The binder covers a surface of coenzyme PQQ synthesis protein D, from Alphaproteobacteria, built mainly from helices, with a strand and short loops along their edges. Nonpolar side chains lie there among acidic and basic ones. The binder is a nanobody (VHH) of 122 residues. Nothing here has been assayed: the structures and all effects on binding are model predictions.

Target sequence: MSETAQAPGQGVGQGSGIVPRLPRGVRLKFDETRGQWLLLAPERLVKVDDIAVAILKRCDGVATIEAIVEDLAATFAADRAQIDADVRRLLNELAAKRMVDL

Starting nanobody: QVQLQESGGGLVQAGGSLRLSCAASGTISALDRMGWYRQAPGKERELVASIISENYTNYADSVKGRFTISRDNAKNTVYLQMNSLKPEDTAVYYCAVKKSFLTSTDDDYNYWGQGTQVTVSS

The two are predicted to dock like this:
């Protein structure tokens, strides 16, 4: 597994190495009282839907965006390019709120 | 910008069927949620059905087994097949799209259609 991943990283694209993660102090929490998922940070809180949760649970500081997209495209049986756009849209929105590190 | 246009509403006898269509203009992606809501006079708007993909659908309890939501991504269109219609299904039916995965509220649909009337006579 780990030793066979060395070749993909030498591509031309600037985005092929981004490894998203939740910043220190940011975490997902299921609110049992309200039956909803929250993304918690020290200075703000946002409600997230089940699709955002699926994406954010894969933002572990190890998987690249490309790996996350491949996994989600299989999970949703959906076009990879559209999943890539959706994932990047979510992550860019959260990065602007300082709730994801890219 | 997304603009939504519903069609297929009308008058139908109880037990009958209708198929609603909603064509979206603009960009709709694979993980955008599309759905149908309805509002009867004097009542709050309620979810009827929503879809991301054929494996990710949701239905109100009152319509399960009778209504089917489906989506044609190539045509940017969502459908609601309504079978075994009852007078209590009478309402204005609205198409909606949710493009944001984040919300300050529990129900954050960003775009709404004008609505199409469905009337079920006994």
């Amino acid at each position: 597994m780990s030793e066979t991943a060395q070749a993909p990283g030498q591509g031309v694209g600037q985005g092929s190495g981004i490894v998203p993660r939740l910043p220190r102090g940011v975490r997902l929490k299921f609110d049992e009282t309200r039956g909803q998922w929250l993304l918690l940070a020290p200075e703000r809180l946002v409600k997230v839907d089940d699709i955002a949760v699926a994406i954010l649970k894969r933002c572990d500081g190890v998987a690249t965006i490309e790996a996350i997209v491949e996994d989600l495209a299989a999970t949703f049986a959906a076009d990879r390019a559209q999943i890539d756009a959706d994932v990047r849209r979510l992550l860019n929105e959260l990065a602007a709120k300082r709730m994801v590190d890219l | 910008q997304v603009q939504l246009q519903e069609s297929g509403g009308g008058l139908v006898q109880a037990g009958g069927s209708l198929r609603l269509s909603c064509a979206a203009s603009g960009t709709i992606s694979a993980l955008d949620r599309m759905g149908w809501y309805r509002q009867a006079p004097g009542k709050e708007r309620e979810l009827v059905a929503s879809i991301i993909s054929e494996n990710y659908t949701n239905y109100a309890d009152s319509v399960k087994g009778r209504f089917t939501i489906s989506r044609d991504n190539a045509k940017n269109t969502v459908y609601l097949q309504m079978n075994s219609l009852k007078p209590e299904d009478t309402a204005v039916y609205y198409c909606a799209v949710k493009k944001s995965f984040l919300t300050s509220t529990d129900d954050d649909y960003n775009y709404w259609g004008q609505g199409t009337q469905v009337t079920v006579s006994s």

Numbering runs sequentially along each chain, not by an antibody scheme. Replacements are always in the binder, and each mutant is made from and compared with the baseline, meaning the best design so far.

At the start, the binder's CDR1 sets L31 against target I51, F76, I83 and D86, with polar links from S29, D32 and R33 around it. In CDR2, I52 meets target I51 and Y56 meets target F76. CDR3 lays F101 and L102 against the helices and forms backbone hydrogen bonds with target K47, D49 and R89.

Predicted binding deteriorates after A30K/L102A. In the baseline, A30 of CDR1 rests on target Q82, and L102 of CDR3 lies against target L90 and L94. The mutant cannot be placed with confidence, so its contacts are unknown. Alanine would give up most of the leucine's nonpolar surface, a plausible cost, though the long, charged lysine may contribute.

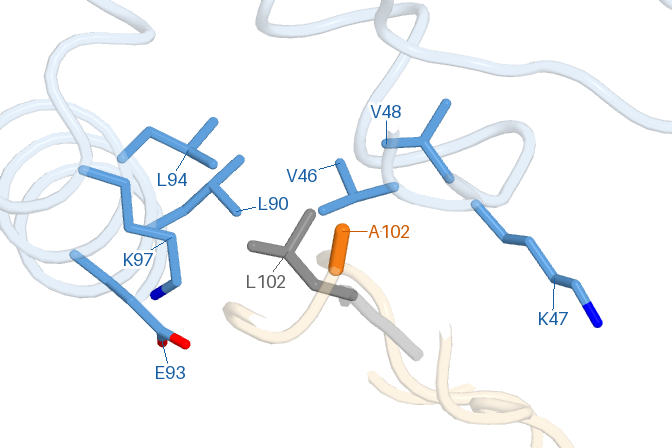
L102A near target L90, E93 and L94, with the old side chain in gray, the new one in orange and target residues in blue. In every panel, a dashed line is a polar contact in that particular model; the discussion ignores those that don't recur across predictions.

What L31K/L102I does to modelled binding is reduce it. No reliable pose emerges. Lysine brings a charge to where L31 nestles among target I51, F76 and I83, and burying it would be costly even with target D86 nearby. Isoleucine keeps position 102 nonpolar but branches closer to the backbone, and its share of the loss is unknown.

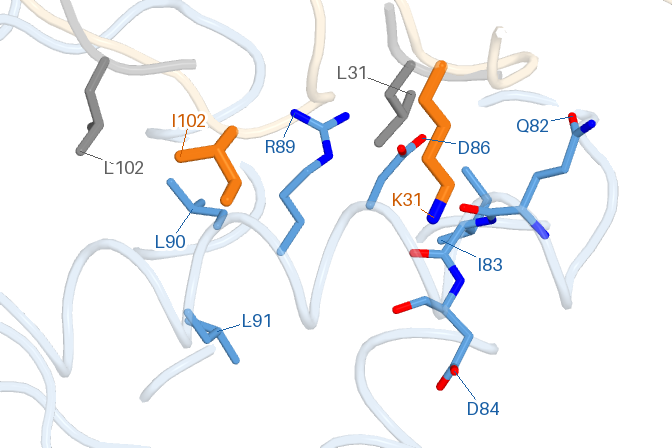
L31K/L102I laid onto the earlier design's pose, with target I83, D86 and L90.

Y56Q/D106S is likely a setback. Y56 in CDR2 leans on target F76, whereas D106 in CDR3 has no lasting contact with the target. The mutant's placement is uncertain, but the likelier cause is the exchange of an aromatic partner for F76 for a flexible, polar amide.

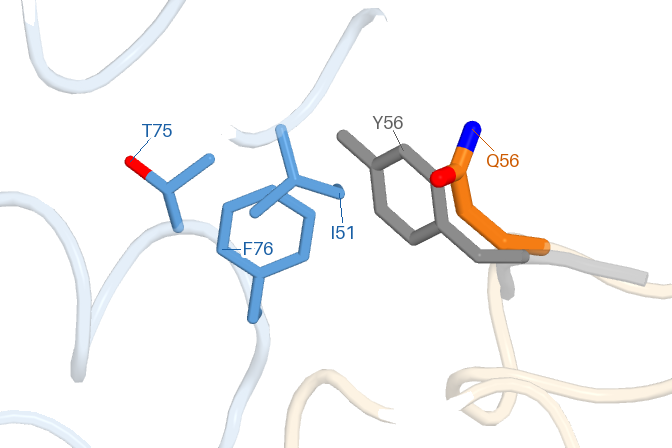
Y56Q beside target I51, T75 and F76.

Predicted binding remains comparable after I28V/T103S, and the baseline stays. I28 in CDR1 only grazes target Q82, while T103 in CDR3 lies against target K47 and shares a backbone hydrogen bond with it. Neither smaller residue holds a steady contact, which suggests that those interactions contribute little to the starting design.

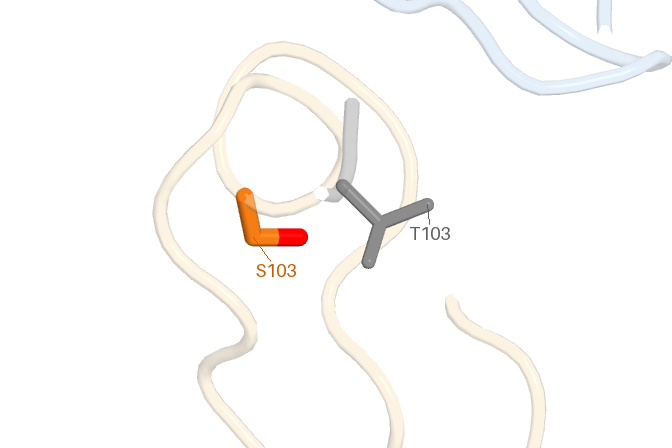
T103S with the old binder laid onto the new pose, where no target residue is close enough to be drawn.

F101W/S104D is predicted to improve binding greatly, and it becomes the baseline. Like the phenylalanine, W101 sits among target I51, A52, D86, R89 and L90 and bonds backbone to backbone with target D49, but the larger residue also presses against D49. Further along CDR3, S104 only brushed target K47, whereas D104 lies against it and forms a salt bridge. Elsewhere, the backbone of binder A30 gains a hydrogen bond to target D86, and binder Y56 now contacts and hydrogen-bonds to target D50. Fuller packing and charge pairing may both help, but their effects are not separated.

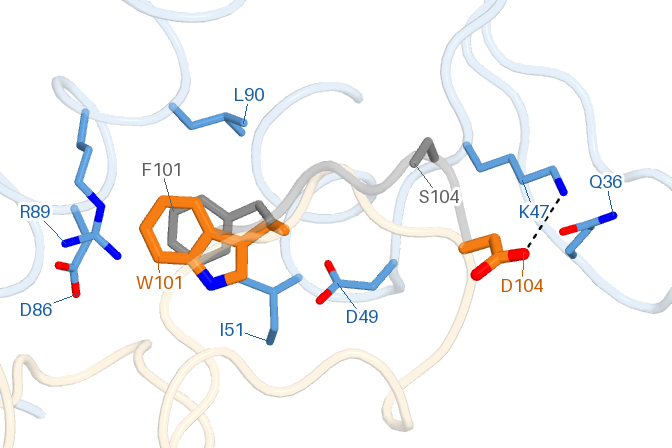
F101W/S104D with target K47, D49, I51, D86, R89 and L90.

K99W/T103W is likely a major setback. In this baseline, K99 of CDR3 hydrogen-bonds to target R89 through its backbone, despite their like charges, and T103 skims target K47, V48 and D49. The mutant has no trustworthy pose. Any relief of charge repulsion may be outweighed by bulky rings disturbing the loop on either side of W101.

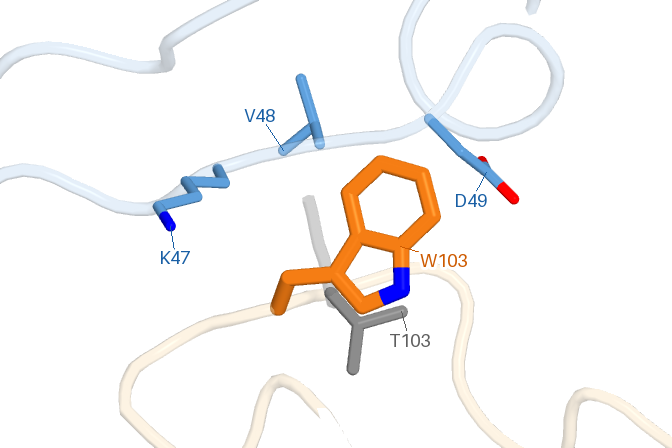
T103W next to target K47, V48 and D49.

Computed binding improves after I52V/E54G, and these CDR2 replacements are carried into the baseline. V52 keeps the isoleucine's contacts with target I51 and F76, and position 54 has no steady contact as either glutamate or glycine. The gain appears between them, where binder S53 now settles against target F76. A smaller side chain and a more flexible backbone may let the loop fit closer, though neither replacement can be credited alone.

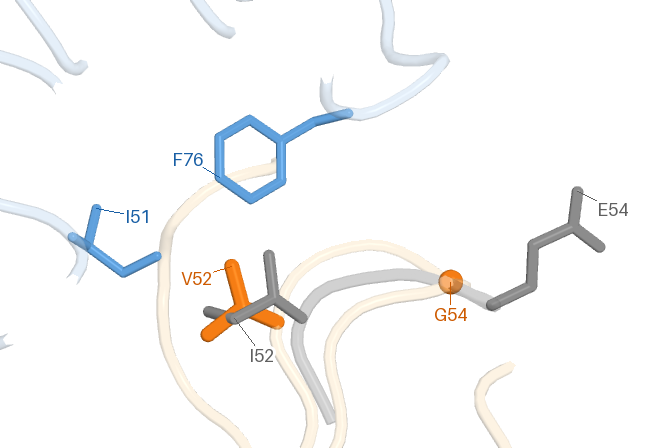
I52V/E54G with target I51 and F76.

What R33Y/L102N does to predicted binding is reduce it sharply. R33 now forms salt bridges with target D49 and D50, and L102 lies against target V46, E93 and L94. The mutant's position is unresolved. Tyrosine cannot supply the positive charge, and asparagine puts a polar amide on a largely nonpolar patch, so either could be responsible.

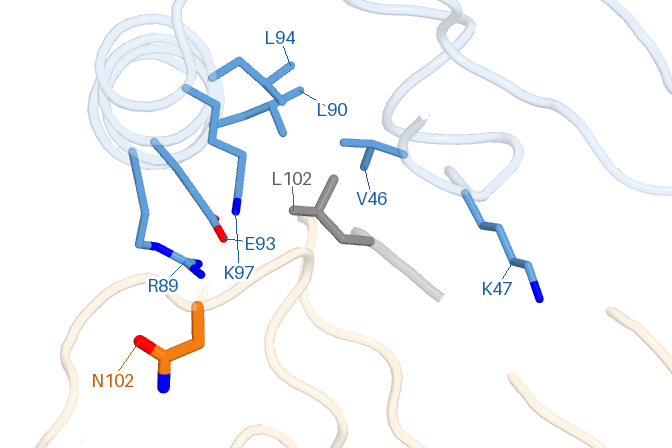
L102N laid onto the earlier design's pose, with target V46, E93 and L94.

D32Y/D104H is likely a large step back. Y32 escapes the aspartate's repulsion from target D86, but trades a salt bridge with target R89 for a hydrogen bond. H104 loses the contact with target K47. Binder R33 also lets go of target D49, and binder K99 loses its backbone bond to R89. A new salt bridge from binder K98 to D49 and contact between binder L102 and target L90 apparently fail to compensate for removing acids that face basic target residues.

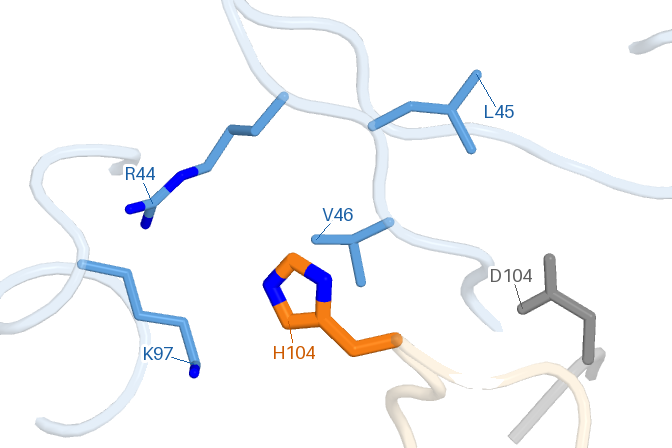
D104H with the old binder laid onto the new pose, near target R44, L45 and V46.

Modelled binding deteriorates badly after W101R/T103G. R101 keeps the backbone bond with target D49 and gains a salt bridge to target D86, but it loses the tryptophan's packing against target A52, D86 and R89 and brings its charge close to R89. G103 retains the backbone bond to target K47 while leaving target V48 and D49, and binder D104 slips off K47. An ion pair seems a poor substitute for the broad ring, though glycine may also loosen the loop.

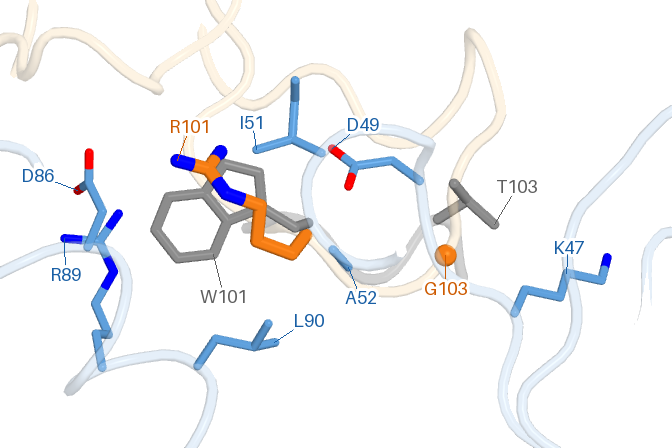
W101R/T103G among target K47, D49, I51, D86, R89 and L90.

L31W/D104Y is expected to weaken binding severely. No dependable pose is found. Tryptophan is probably too large for the space L31 occupies among target I51, F76 and I83, and tyrosine removes the negative charge beside target K47.

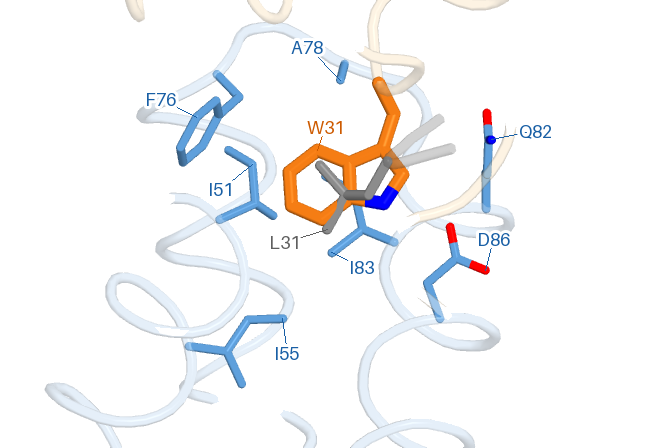
L31W with target I51, F76, I83 and D86.

R33W/S100D is likely a serious setback, and the model cannot settle on a placement. Tryptophan gives up the arginine's salt bridges to target D49 and D50. S100 in CDR3 makes only glancing contact with target D49, R89 and E93, and an aspartate there would add negative charge near those acids. Both replacements plausibly worsen the charge match.

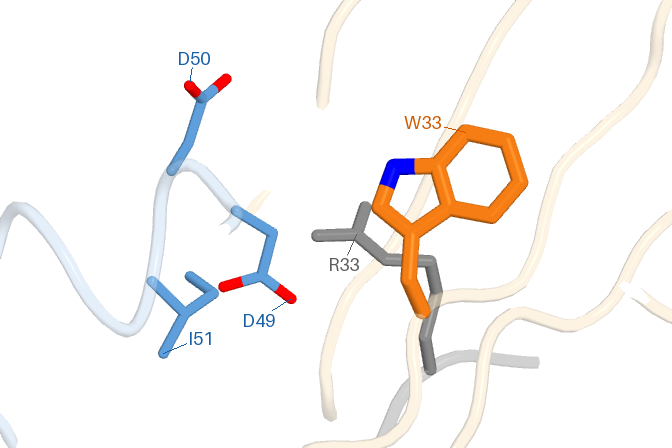
R33W facing target D49, D50 and I51.

Predicted binding falls steeply after S29H/L31M. S29 hydrogen-bonds to target D86 and the backbone of target Q82, whereas H29 merely rests against D86. M31 keeps most of the leucine's contacts, including the backbone bond to D86, but exchanges target I51 for target I55. The lost hydrogen bonds are a likely cost, and the unbranched methionine may also fit less snugly.

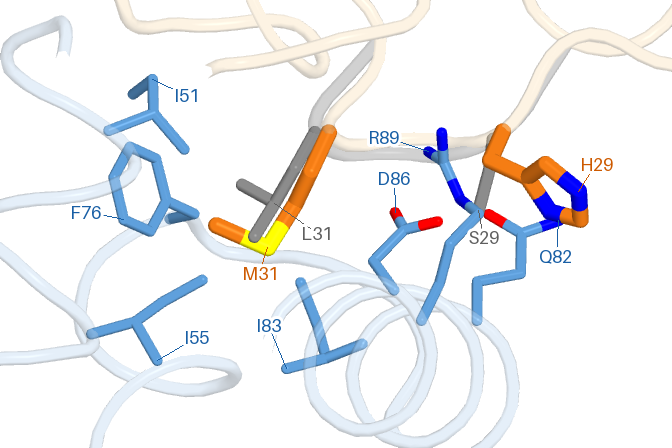
S29H/L31M with target I51, I55, F76, Q82 and D86.

What R33A/L102F does to computed binding is reduce it greatly. A33 has no lasting contact, so the arginine's salt bridges to target D49 and D50 are gone. F102 keeps the leucine's partners and also reaches target V48, L90 and K97. That wider contact does not rescue the mutant, which points toward the missing arginine without showing that phenylalanine is harmless.

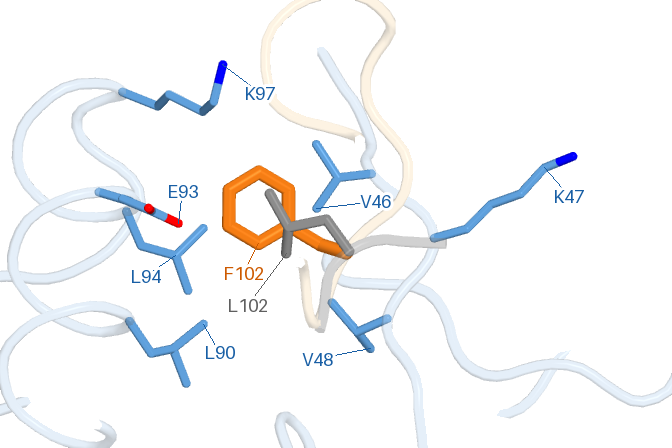
L102F against target V46, V48, L90, E93, L94 and K97.

D32W/S100H is likely a heavy loss. W32 only brushes target R89, where the aspartate formed a salt bridge, and H100 makes just a slight contact with target D49. Binder T103 comes away from D49, while binder L102 picks up target L90. As with D32Y, the pairing with R89 seems to be worth more than relief from the nearby target D86, although position 32 never changes alone.

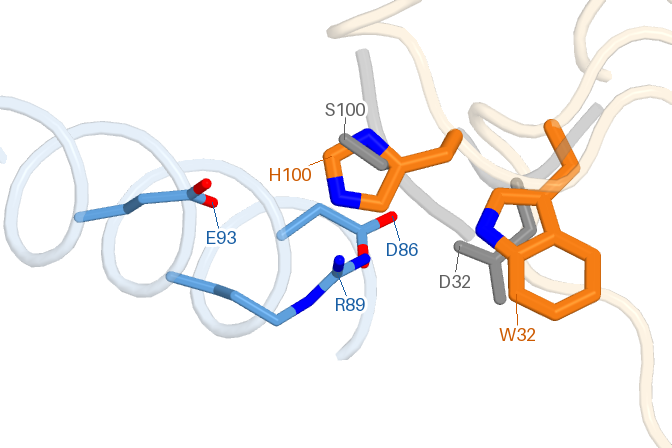
D32W/S100H near target D86, R89 and E93.

Binding is predicted to deteriorate markedly after R33Y/W101N. The pose is too uncertain to read contacts from. The mutant removes the charge facing target D49 and D50 along with the ring lying across target I51, A52 and L90, a surface that a small, polar asparagine is unlikely to cover.

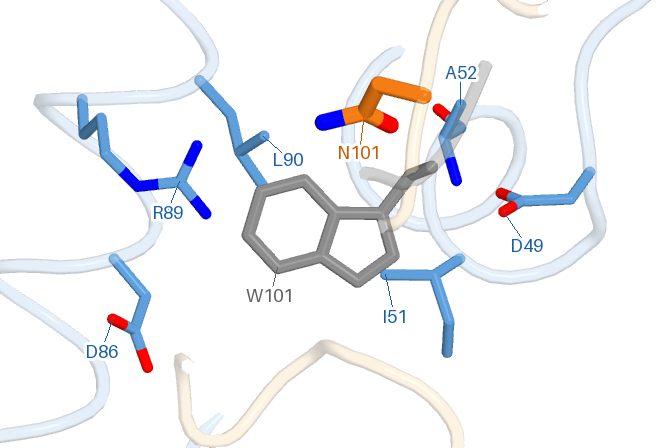
W101N with target D49, I51, A52, D86, R89 and L90.

S29K/L31Y reduces modelled binding by a wide margin. K29 swaps the serine's hydrogen bonds for contact with target Q82 and a salt bridge to target D86. Y31 keeps the leucine's neighbors, extends to target A78 and Q82, and hydrogen-bonds to D86 and the Q82 backbone. However, the pose shifts: binder A30 loses its backbone bond to Q82, and binder D32 its salt bridge to target R89. The larger side chains appear to make their new contacts by displacing CDR1.

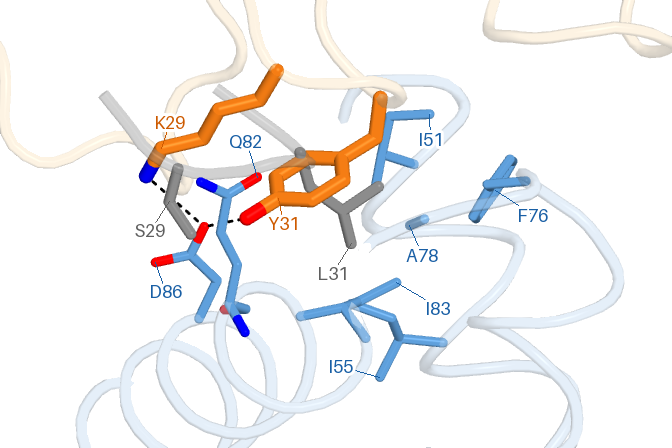
S29K/L31Y with target I51, F76, A78, Q82, I83 and D86.

R33K/Y56F is likely a substantial setback. K33 keeps the salt bridge to target D50 but not to D49. F56 stays on target F76 but, lacking the hydroxyl, loses the hydrogen bond to D50, along with contact with D50 and target I51. Binder A30 also loses its bond to target Q82. Conservative as the replacements look, this acidic site seems to need arginine's broad charged group, tyrosine's hydroxyl, or both.

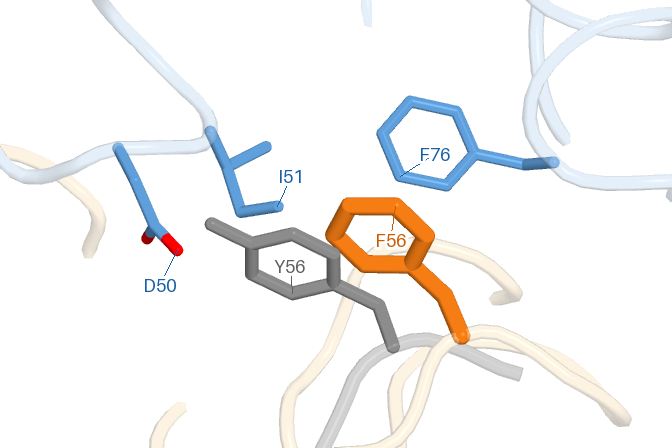
Y56F beside target D50, I51 and F76.

Predicted binding deteriorates sharply after L31W/S53M, and no convincing pose is obtained. Tryptophan again probably crowds the leucine's site among target I51, F76 and I83. S53 lies against target F76 and hydrogen-bonds to its backbone, and methionine is both bulkier and without a hydroxyl to offer.

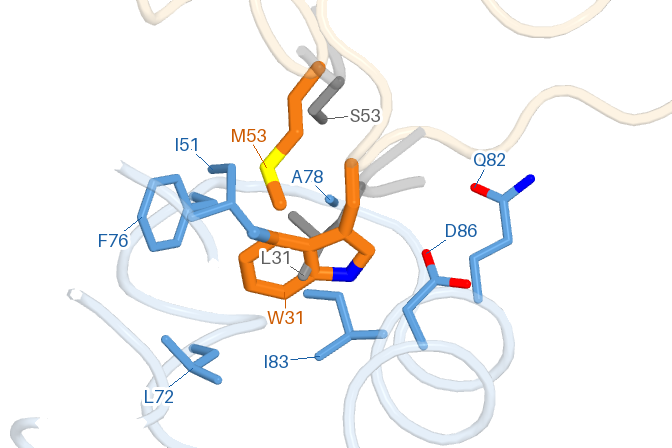
L31W/S53M with target I51, L72, F76 and I83.

The best design overall carries I52V/E54G/F101W/S104D. It is predicted to bind far better than the start, and its interface is modelled with confidence.

Final nanobody: QVQLQESGGGLVQAGGSLRLSCAASGTISALDRMGWYRQAPGKERELVASIVSGNYTNYADSVKGRFTISRDNAKNTVYLQMNSLKPEDTAVYYCAVKKSWLTDTDDDYNYWGQGTQVTVSS

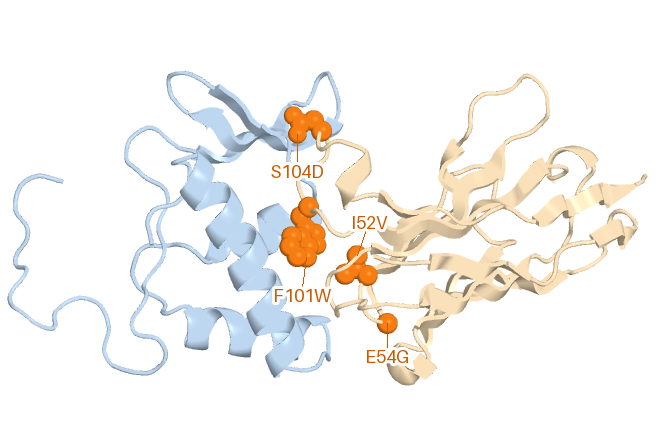
The whole final complex, with the target in pale blue, the binder in pale orange and the side chains that differ from the start as orange spheres.

Because the replacements come in pairs, the preferences at individual positions are inferences. The predictions favor a binder that covers this target's nonpolar surface with well-matched shapes: leucine at 31 among target I51, F76 and I83, and tryptophan at 101 across target I51, A52 and L90. Leucine at 102, beside target V46 and L94, is the safest choice, since no mutant replacing it improves. Around target F76, they favor a compact CDR2 with V52, S53 and G54, together with Y56, whose hydroxyl reaches target D50.

Around that core, the predictions favor arginine at 33 for target D49 and D50, aspartate at 32 for target R89, aspartate at 104 beside target K47, and a small hydrogen-bonding serine at 29 for target Q82 and D86. CDR3 should keep its backbone bonds to target K47, D49 and R89. The changes to avoid are charged or polar residues at the nonpolar positions, bulky rings at 31, larger side chains at 29, and anything that breaks these charge pairs, even when it adds contacts elsewhere.